# Substitutions in a nanobody against a RelE/StbE-family mRNA interferase toxin

The target was a bacterial type II toxin-antitoxin system mRNA interferase toxin of the RelE/StbE family.

Target sequence: MKSVHTRQFKKLFDRLPPHIQEIARRKFELFQTNPYHPSFHRRIIQSTAHLPYPHHEFRITREYRATCFMDGDIHVWVFIGSHATFDQTY

Starting nanobody sequence: QVQLQESGGGLVQAGGSLRLSCATSTHTFGNLTMAWFRQAPGKEREFVAVLRPIKGRTDYANSVKNRFTISRDNAKNTVYLQMNSLKPEDTAVYYCAADYLNLGPDRAEEYENWGQGTQVTVSS

Computed backbone of the complex, before any changes:
Amino acid sequence: MKSVHTRQFKKLFDRLPPHIQEIARRKFELFQTNPYHPSFHRRIIQSTAHLPYPHHEFRITREYRATCFMDGDIHVWVFIGSHATFDQTY
Amino acid sequence: QVQLQESGGGLVQAGGSLRLSCATSTHTFGNLTMAWFRQAPGKEREFVAVLRPIKGRTDYANSVKNRFTISRDNAKNTVYLQMNSLKPEDTAVYYCAADYLNLGPDRAEEYENWGQGTQVTVSS
């Protein structure tokens, strides 16, 4: 799987609680083998559906989300954070 | 990442107008939050205006409301800043900024992609 991330994604990741960072790392390892694994609950974020590159939501935990958009076959990771911050952003 | 290039700056008399442009070469332009900041000598960059693709919203610094208008042309991958009723205090280097996410669209530290700047000088 091809992935890149923005510098803003990196900053958001670094702000996560350490135990959430560890869970996120394991989830990204799973993503590398199966980007459509059911545990992600992967779906298009409806407020972005009109964009040329709609954003996709991935569940990290009950309270944490990550998002990307597709540039061809590349996942461009843009957000990781709490569900509350996700709701304020999207 | 995203290449940005500003143009349209110059010298103008107080009360005059200028239109700044910020061109991008990225095919992902339609997903970008685009913003203008400015920096006068000896001061920090300050927010001017933002246009967001999600929710389609614009916002402006209080000092430029009703004088400046941000807009975009998706066919040309370009954002504009129309500056009217210019004052000497508008003198600054104007920077275009962009990012795919807008957690703090009025904060310079939240943007990772910047143009080189274009000088605007307003003479009294």

All structures and binding effects reported here were computed, not measured, and may be wrong. Residues are numbered sequentially along each chain as shown.

## CDR1 and CDR2

There was reason to expect that p.His27Leu together with p.Pro53Trp would make binding to the target weaker than in the incumbent, here the starting design, which was therefore retained. Binder His27, in CDR1, had rested against target Tyr53 and Asp71 and hydrogen-bonded to Asp71; Leu27 only grazed Tyr53. In CDR2, the backbone of Pro53 had hydrogen-bonded to target His50, whereas Trp53 made just slight contact with Leu51. A new salt bridge from binder Glu110 to target Lys11 did not offset these losses. Leucine cannot hydrogen-bond through its side chain, which probably contributed, but the two substitutions were not separated.

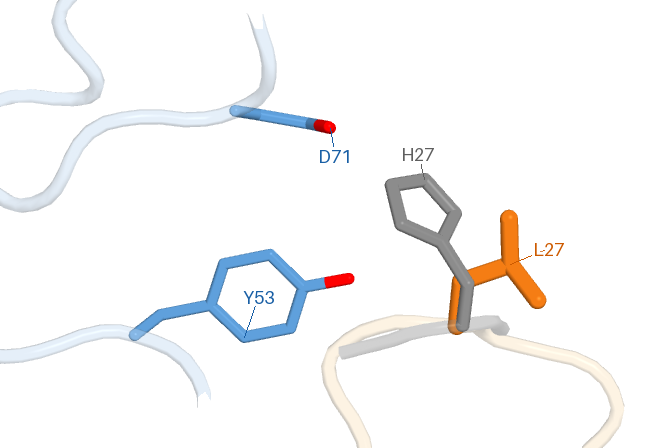
Close-up of p.His27Leu with target residues Tyr53 and Asp71; the old side chain is gray, the new one orange and the target's residues blue. Dashes in these pictures mark polar contacts in a single prediction; the text follows the consensus of the predictions, so the two can differ.

The next mutant carried p.Gly56Thr in CDR2, a substitution predicted to be favorable for binding, and it became the incumbent. Neither Gly56 nor Thr56 held a steady contact with the target. The only recorded gain lay elsewhere, where binder Tyr100 in CDR3 came to rest on target Thr6. The contacts do not clearly explain the improvement.

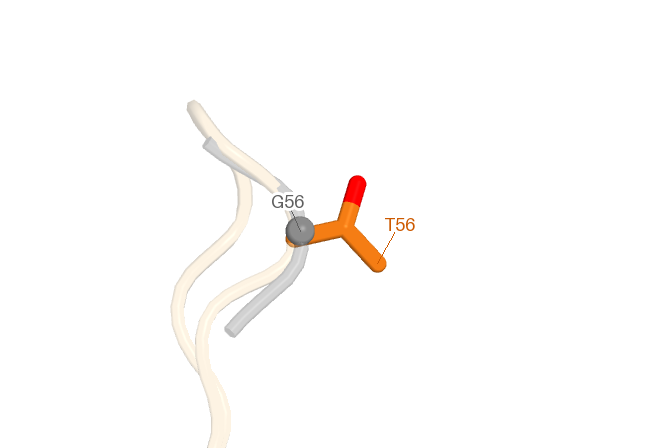
Close-up of p.Gly56Thr, with no target residue near enough to be drawn.

Once p.Gly30Ile was made in CDR1, the binder was predicted to grip the target far more loosely than the incumbent did, and the incumbent was retained. Gly30 had lightly touched target Leu51 and Pro52, while Ile30 settled firmly against Pro52. Binder Gln1 also gained contact with target Arg7, but the neighboring Asn31 lost its hydrogen bond to target His55. The bulk of isoleucine may have disturbed this part of CDR1, a cost that its extra contact did not repay.

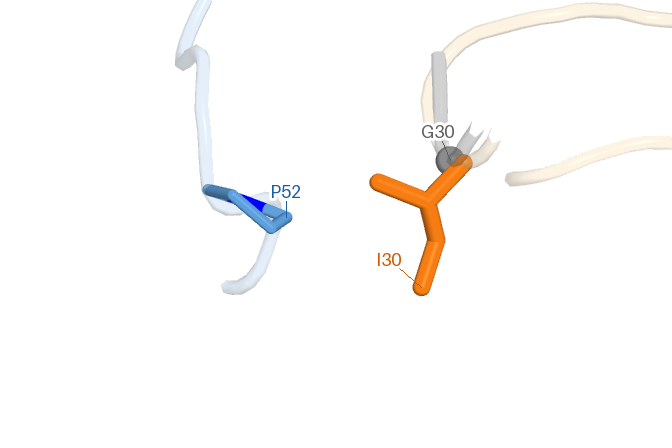
Close-up of p.Gly30Ile with target residue Pro52.

## The CDR3 contact surface

For the mutant combining p.Asp99Leu and p.Leu103Asn, the predicted verdict was neutral for binding, and the incumbent was retained. Leu99 lay against target Gln8, which Asp99 had only brushed. Leu103 had been in contact with target Leu12, Phe79, Thr85 and Thr89; Asn103 gave up that apolar contact for a hydrogen bond to Gln88. The backbones of binder Tyr100 and Leu101 gained hydrogen bonds to Gln8, and binder Glu112 exchanged its salt bridge with Lys11 for a hydrogen bond to the backbone of Arg7. Gains and losses may have balanced, though the contribution of each substitution remains unknown.

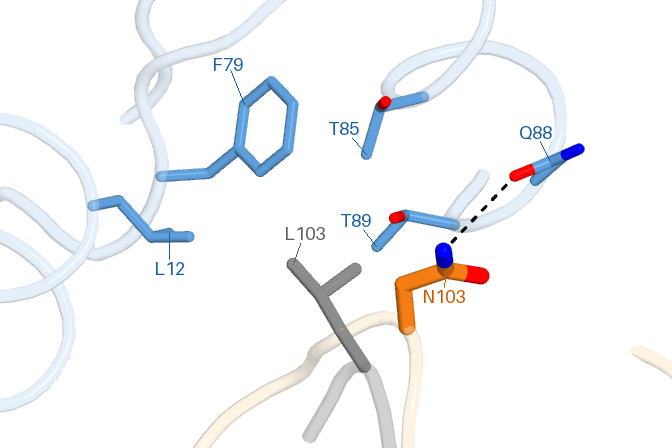
Close-up of p.Leu103Asn with target residues Leu12, Phe79, Thr85, Gln88 and Thr89.

Applied together to this binder, p.Leu101Asp and p.Glu112Asp were predicted to yield a much looser binder of the target, and the incumbent was retained. Leu101 had lain against target Tyr90; Asp101 instead formed a backbone hydrogen bond to Gln8. Asp112 kept the contact with Arg7 and the salt bridge with Lys11 that Glu112 had made, and added a salt bridge with Arg7. Binder Asn31 lost its hydrogen bond to target His55, and Ile54 lost contact with Leu51. A charged side chain is a poor substitute for an apolar one against Tyr90, so position 101 is the likelier source of the loss, though this was not isolated.

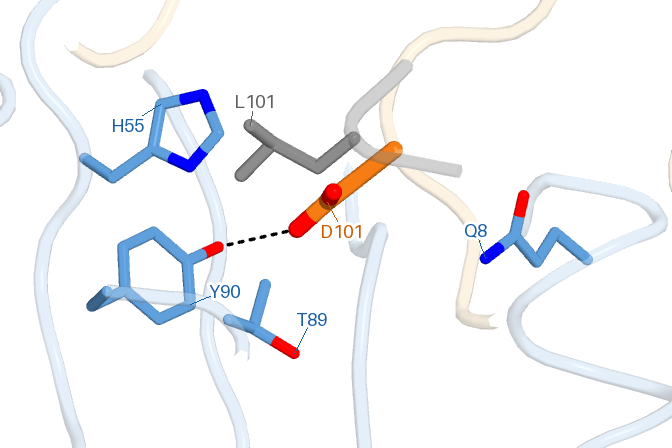
Close-up of p.Leu101Asp with target residues Gln8, His55, Thr89 and Tyr90.

## Asn31 alongside CDR3

There was reason to expect that p.Asn31Leu together with p.Leu101Phe would make binding to the target far weaker, and the incumbent was retained. Asn31 had touched target Leu51 and Tyr53, with side-chain hydrogen bonds to the Tyr53 backbone and to His55, while Leu101 had rested on Tyr90. The mutant could not be placed reliably on the target, so no new contacts can be compared. Losing the polar group of Asn31 is a plausible contributor, but this pair alone cannot assign the effect.

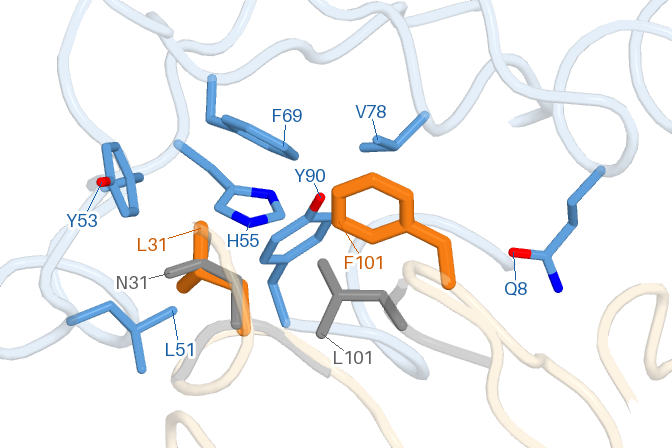
p.Asn31Leu and p.Leu101Phe laid onto the earlier design's pose, with target residues including Gln8, Leu51, Tyr53, His55, Phe69, Val78 and Tyr90.

The pair p.Asn31Gly and p.Tyr100Leu was predicted to be strongly unfavorable for binding, and the incumbent was retained. Besides the Asn31 contacts just described, the incumbent had Tyr100 resting on target Thr6, Phe69 and Val78. Again the model offered no dependable placement. Glycine has no side chain to replace asparagine's hydrogen bonds, and leucine lacks tyrosine's aromatic ring; either change could have contributed.

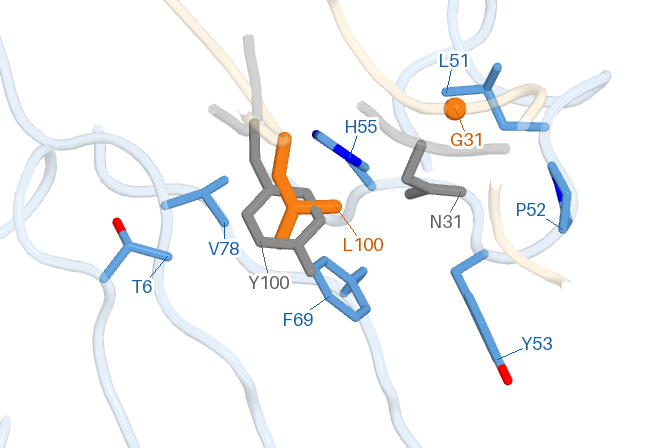
Close-up of p.Asn31Gly and p.Tyr100Leu with target residues including Thr6, Leu51, Tyr53, His55, Phe69 and Val78.

## Positions 53 and 112

Once p.Pro53Ser and p.Glu112Gln were made, the binder was predicted to grip the target more tightly than the incumbent did, and this mutant became the incumbent. Ser53 kept the backbone hydrogen bond to target His50. Glu112 had touched Arg7 and formed a salt bridge with Lys11; Gln112 gave up the salt bridge but touched both Arg7 and Gln8, with a backbone hydrogen bond to Arg7 and a side-chain one to Gln8. Binder Thr56 and Glu110 gained hydrogen bonds to target His50 and Gln8 respectively, and Leu103 reached Gln8. Asn31 lost its bond to His55, and Ile54 its contact with Leu51. The new polar contacts around Gln8 may account for the gain, but the substitutions were not tested apart.

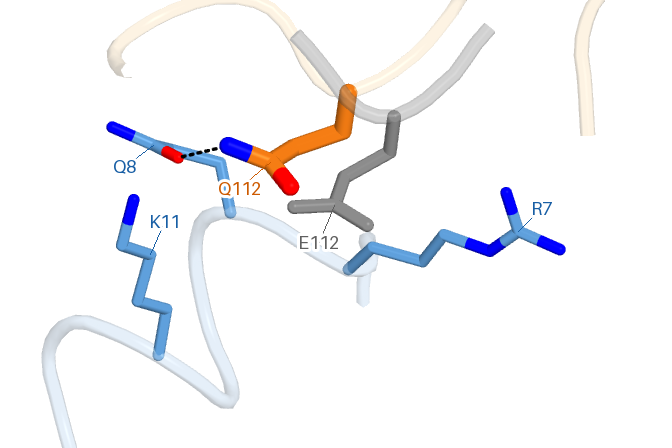
Close-up of p.Glu112Gln with target residues Arg7, Gln8 and Lys11.

## Asn31 on its own

For the mutant carrying only p.Asn31Phe, the predicted verdict was strongly destabilizing for binding, and the incumbent was retained. Asn31 had touched target Leu51 and Tyr53 and hydrogen-bonded to the Tyr53 backbone; Phe31 held no steady contact, and the whole binder shifted. Binder Gly30 and Leu32 picked up contacts with target His55, and Leu32 also met Tyr90, but His27 lost contact with Asp71, and Thr28 with Tyr53 and Phe69. The larger, apolar phenylalanine probably could not be accommodated in asparagine's place.

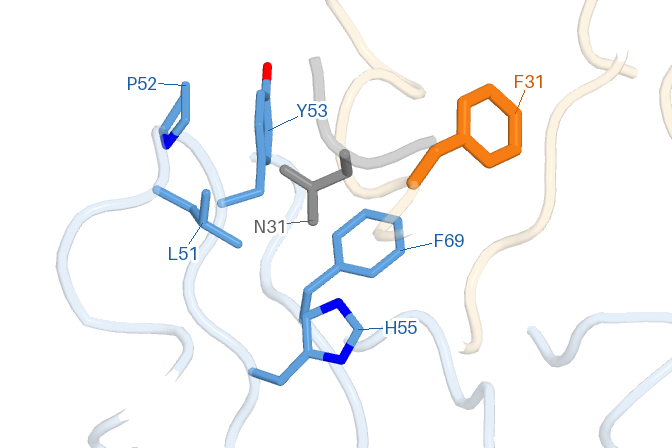
Close-up of p.Asn31Phe with target residues Leu51, Pro52, Tyr53, His55 and Phe69.

At the same position, p.Asn31Leu was predicted to yield a much looser binder of the target, and the incumbent was retained. Leu31 kept contact with target Leu51 and Tyr53 and even added Phe69, but lost the hydrogen bond to the Tyr53 backbone. Hydrogen bonds from binder Thr56 to His50, and from Glu110 and Gln112 to Gln8, disappeared as well. Apolar contact therefore seems not to have compensated for asparagine's polar group.

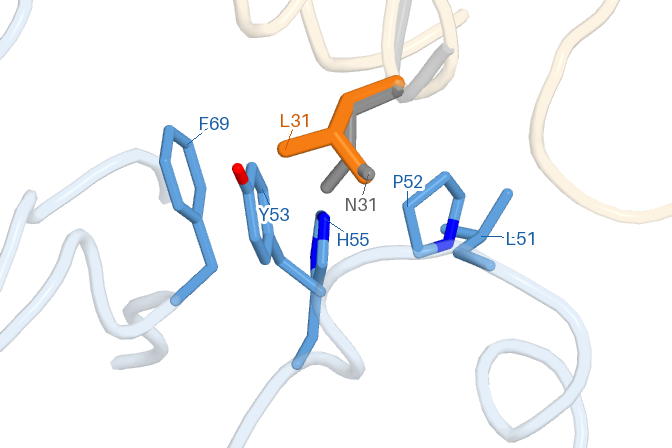
Close-up of p.Asn31Leu with target residues Leu51, Pro52, Tyr53, His55 and Phe69.

## CDR2 and CDR3 together

There was reason to expect that p.Ser53Met with p.Tyr100Ile would make binding to the target far weaker, and the incumbent was retained. Met53 preserved the backbone hydrogen bond to target His50 and added contact with Leu51. Ile100 stayed against Phe69 and Val78 but lost Thr6. Binder Leu101 gained contact and a backbone hydrogen bond with Gln8, while Glu110 and Gln112 lost their hydrogen bonds to it. The missing aromatic ring at position 100 may have mattered, although the pair leaves this open.

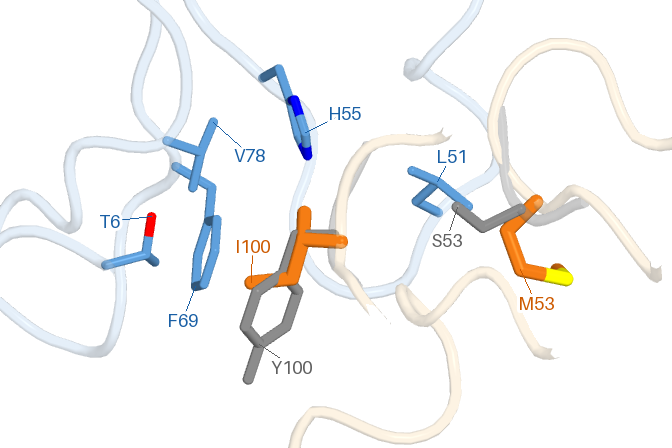
Close-up of p.Ser53Met and p.Tyr100Ile with target residues Thr6, Leu51, His55, Phe69 and Val78.

The combination of p.Lys55His and p.Glu110Asp was predicted to be favorable for binding, and this mutant became the incumbent. Lys55, in CDR2, had rested on target Tyr90; binder His55 instead hydrogen-bonded through its side chain to the Tyr90 backbone. At position 110 in CDR3, the side-chain hydrogen bond from Glu110 to target Gln8 was replaced by a backbone one from Asp110. The new histidine bond may have helped, but neither substitution was isolated.

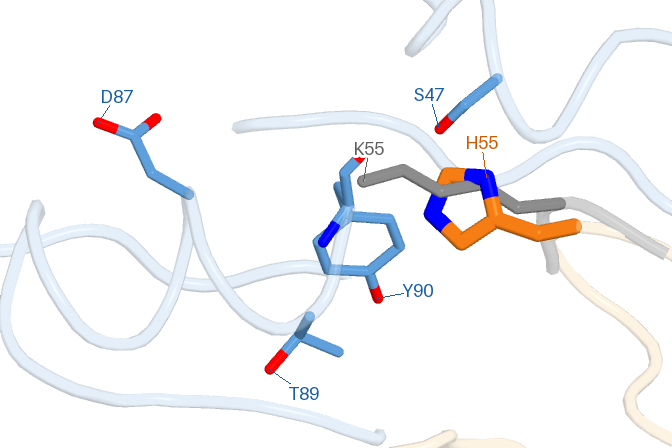
Close-up of p.Lys55His with target residues Ser47, Asp87, Thr89 and Tyr90.

Once p.Gly30Asn and p.Ile54Phe were made, the binder was predicted to grip the target more loosely than the incumbent did, and the incumbent was retained. Asn30 came to rest on target Pro52, which Gly30 had only lightly touched. Phe54 kept the contacts of Ile54 with Thr48 and Tyr90 but lost Ser47. These small changes do not fully explain the result.

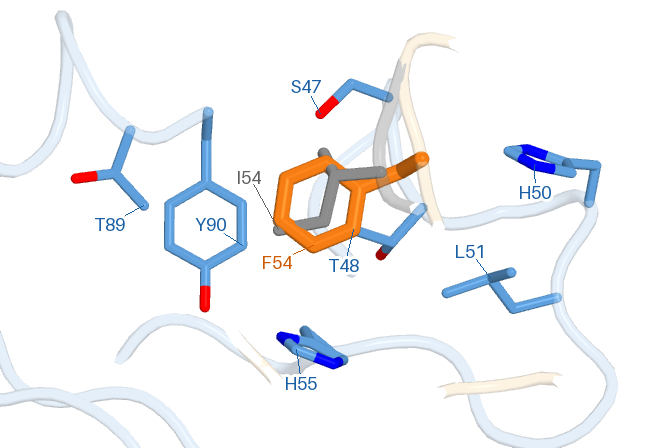
Close-up of p.Ile54Phe with target residues including Ser47, Thr48, His50, Leu51 and Tyr90.

## The CDR3 segment from 99 to 103

For the mutant carrying p.Asp99Tyr, the predicted verdict was strongly destabilizing for binding, and the incumbent was retained. Tyr99 still rested on target Gln8, as Asp99 had. Binder Tyr100 gained contact and a backbone hydrogen bond with Gln8, and Asn31 regained its bond to His55, yet Leu103 lost Gln8, Leu12 and Phe79. The much larger tyrosine may have displaced Leu103 from its apolar contacts.

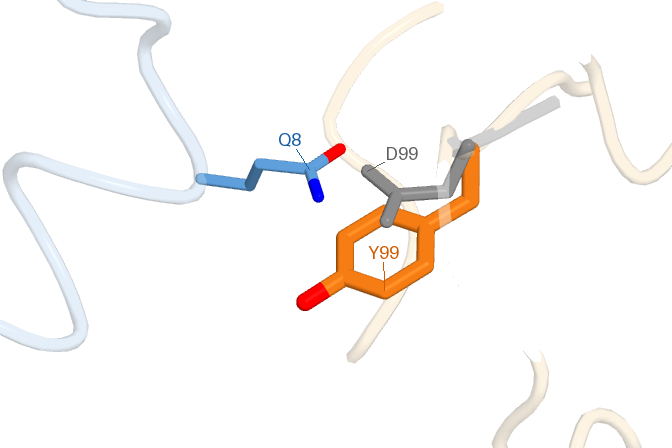
Close-up of p.Asp99Tyr with target residue Gln8.

Together, p.Leu101Pro and p.Leu103Val were predicted to yield a looser binder of the target, and the incumbent was retained. Leu101 had lain against target Val78, Phe79 and Thr89; Pro101 moved to His55 and Tyr90, with a backbone hydrogen bond to Gln8. Leu103 had touched Gln8, Leu12, Phe79 and Thr89, but Val103 met only Thr85 and Gln88. Binder Asp110 and Gln112 also lost hydrogen bonds to Gln8. Valine's shorter side chain may have reached less of the apolar surface, but the effects were not separated.

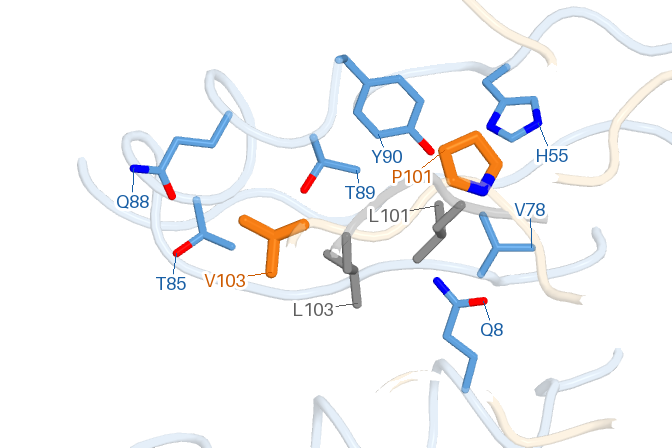
Close-up of p.Leu101Pro and p.Leu103Val with target residues including Gln8, His55, Val78, Thr85, Gln88 and Tyr90.

There was reason to expect that p.Asp99Gly with p.Leu101Lys would make binding to the target far weaker, and the incumbent was retained. Gly99 lost the contact of Asp99 with target Gln8. Lys101 rested on Gln8 instead of Val78, Phe79 and Thr89, and Leu103 moved away from Gln8 and Leu12 toward Gln88. A charged lysine is poorly suited to the apolar surface that Leu101 had covered, though the loss at position 99 may also have contributed.

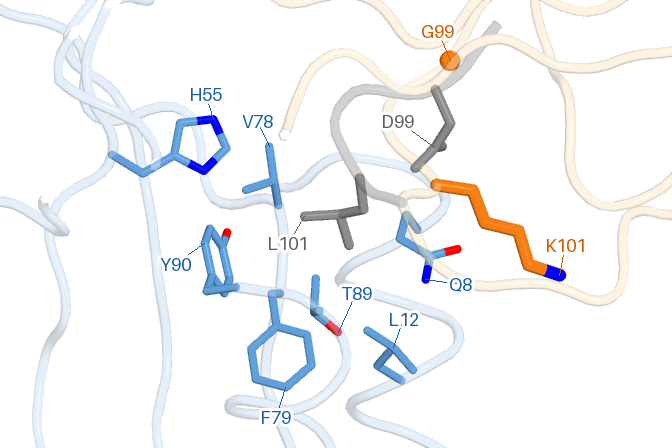
Close-up of p.Asp99Gly and p.Leu101Lys with target residues including Gln8, Leu12, Val78, Phe79 and Thr89.

## CDR1 with its neighboring loops

The pair p.Gly30Gln and p.Ser53Gly was predicted to be strongly unfavorable for binding, and the incumbent was retained. Gln30 settled against target Pro52. Gly53 lost the backbone hydrogen bond to His50, keeping only faint contact with His50 and Leu51. Binder His55 lost its bond to the Tyr90 backbone, and Leu103 its contact with Phe79. Glycine's flexibility may have loosened CDR2, but Gln30 could equally be involved.

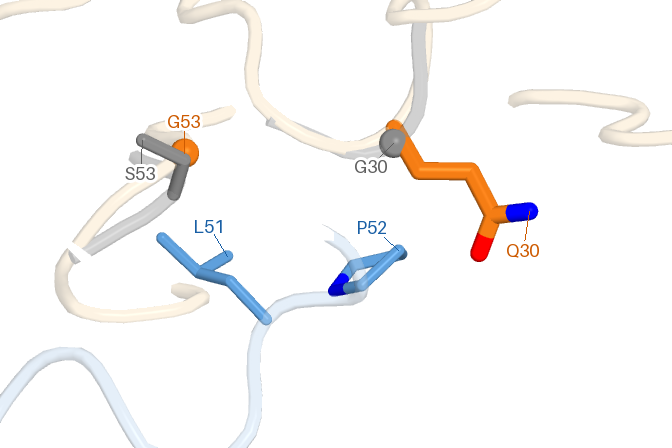
Close-up of p.Gly30Gln and p.Ser53Gly with target residues Leu51 and Pro52.

Once p.Asn31Trp and p.Asp110Tyr were made, the binder was predicted to grip the target far more loosely than the incumbent did, and the incumbent was retained. Asn31 had hydrogen-bonded to the target Tyr53 backbone, and the backbone of Asp110 to Gln8. The mutant had no trustworthy placement, so its contacts cannot be interpreted. Tryptophan's bulk at position 31 is a plausible cause, but not an isolated one.

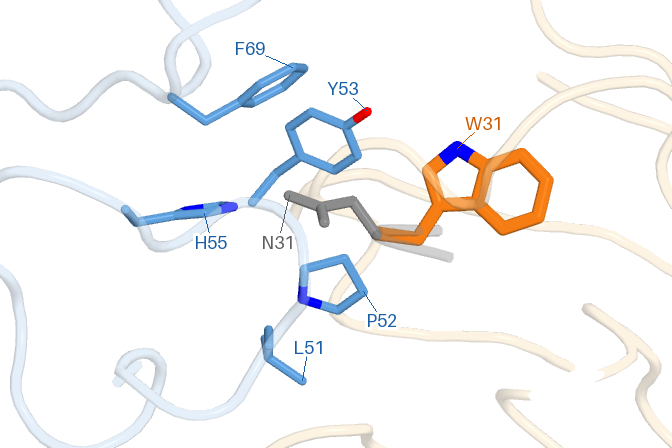
Close-up of p.Asn31Trp with target residues Leu51, Pro52, Tyr53, His55 and Phe69.

## The final interface

The best design overall carried p.Pro53Ser, p.Lys55His, p.Gly56Thr, p.Glu110Asp and p.Glu112Gln, and was predicted to bind far better than the starting design.

Final nanobody sequence: QVQLQESGGGLVQAGGSLRLSCATSTHTFGNLTMAWFRQAPGKEREFVAVLRSIHTRTDYANSVKNRFTISRDNAKNTVYLQMNSLKPEDTAVYYCAADYLNLGPDRAEDYQNWGQGTQVTVSS

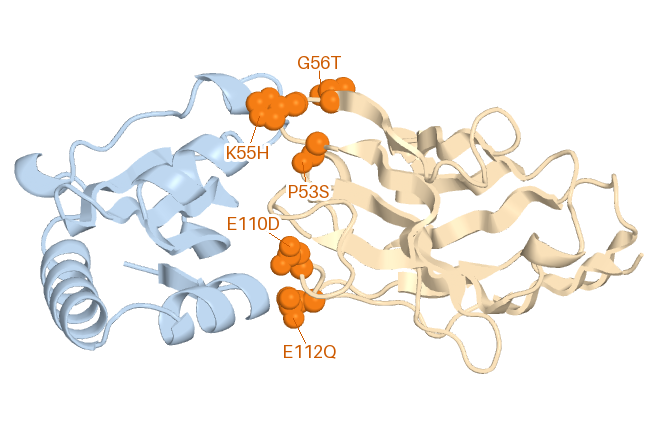
The whole final complex, with the target pale blue, the binder pale orange and the side chains that differ from the start shown as orange spheres.

## What this target wants from a binder

The predictions most clearly favored asparagine at position 31, where a small polar side chain reached the Tyr53 backbone. Leucine and phenylalanine each did much worse there alone, and glycine and tryptophan did so in pairs. Glycine was favored at position 30: isoleucine was much worse alone, and asparagine and glutamine appeared only in weaker pairs.

In CDR3, the predictions favored tyrosine at 100, against Thr6, Phe69 and Val78, and leucine at 101, against Val78, Phe79 and Thr89. Every replacement at these positions lost ground, but always in company. Charge at 101 looked especially unsuitable. Leucine at 103 covered apolar surface, yet asparagine there was tolerated alongside p.Asp99Leu, so the requirement is less certain. Tyrosine at 99 is best avoided.

Around Gln8 and Arg7, glutamine at 112 and aspartate at 110 were favored, each as part of an improving pair. In CDR2, threonine at 56 helped on its own, while serine at 53 and histidine at 55 did so in pairs. Serine's backbone bond to His50 appears worth keeping, but methionine kept it in a much weaker pair, so that bond alone is not enough. Histidine at 27 and isoleucine at 54 also appear worth retaining, though each was tested only once, with a partner.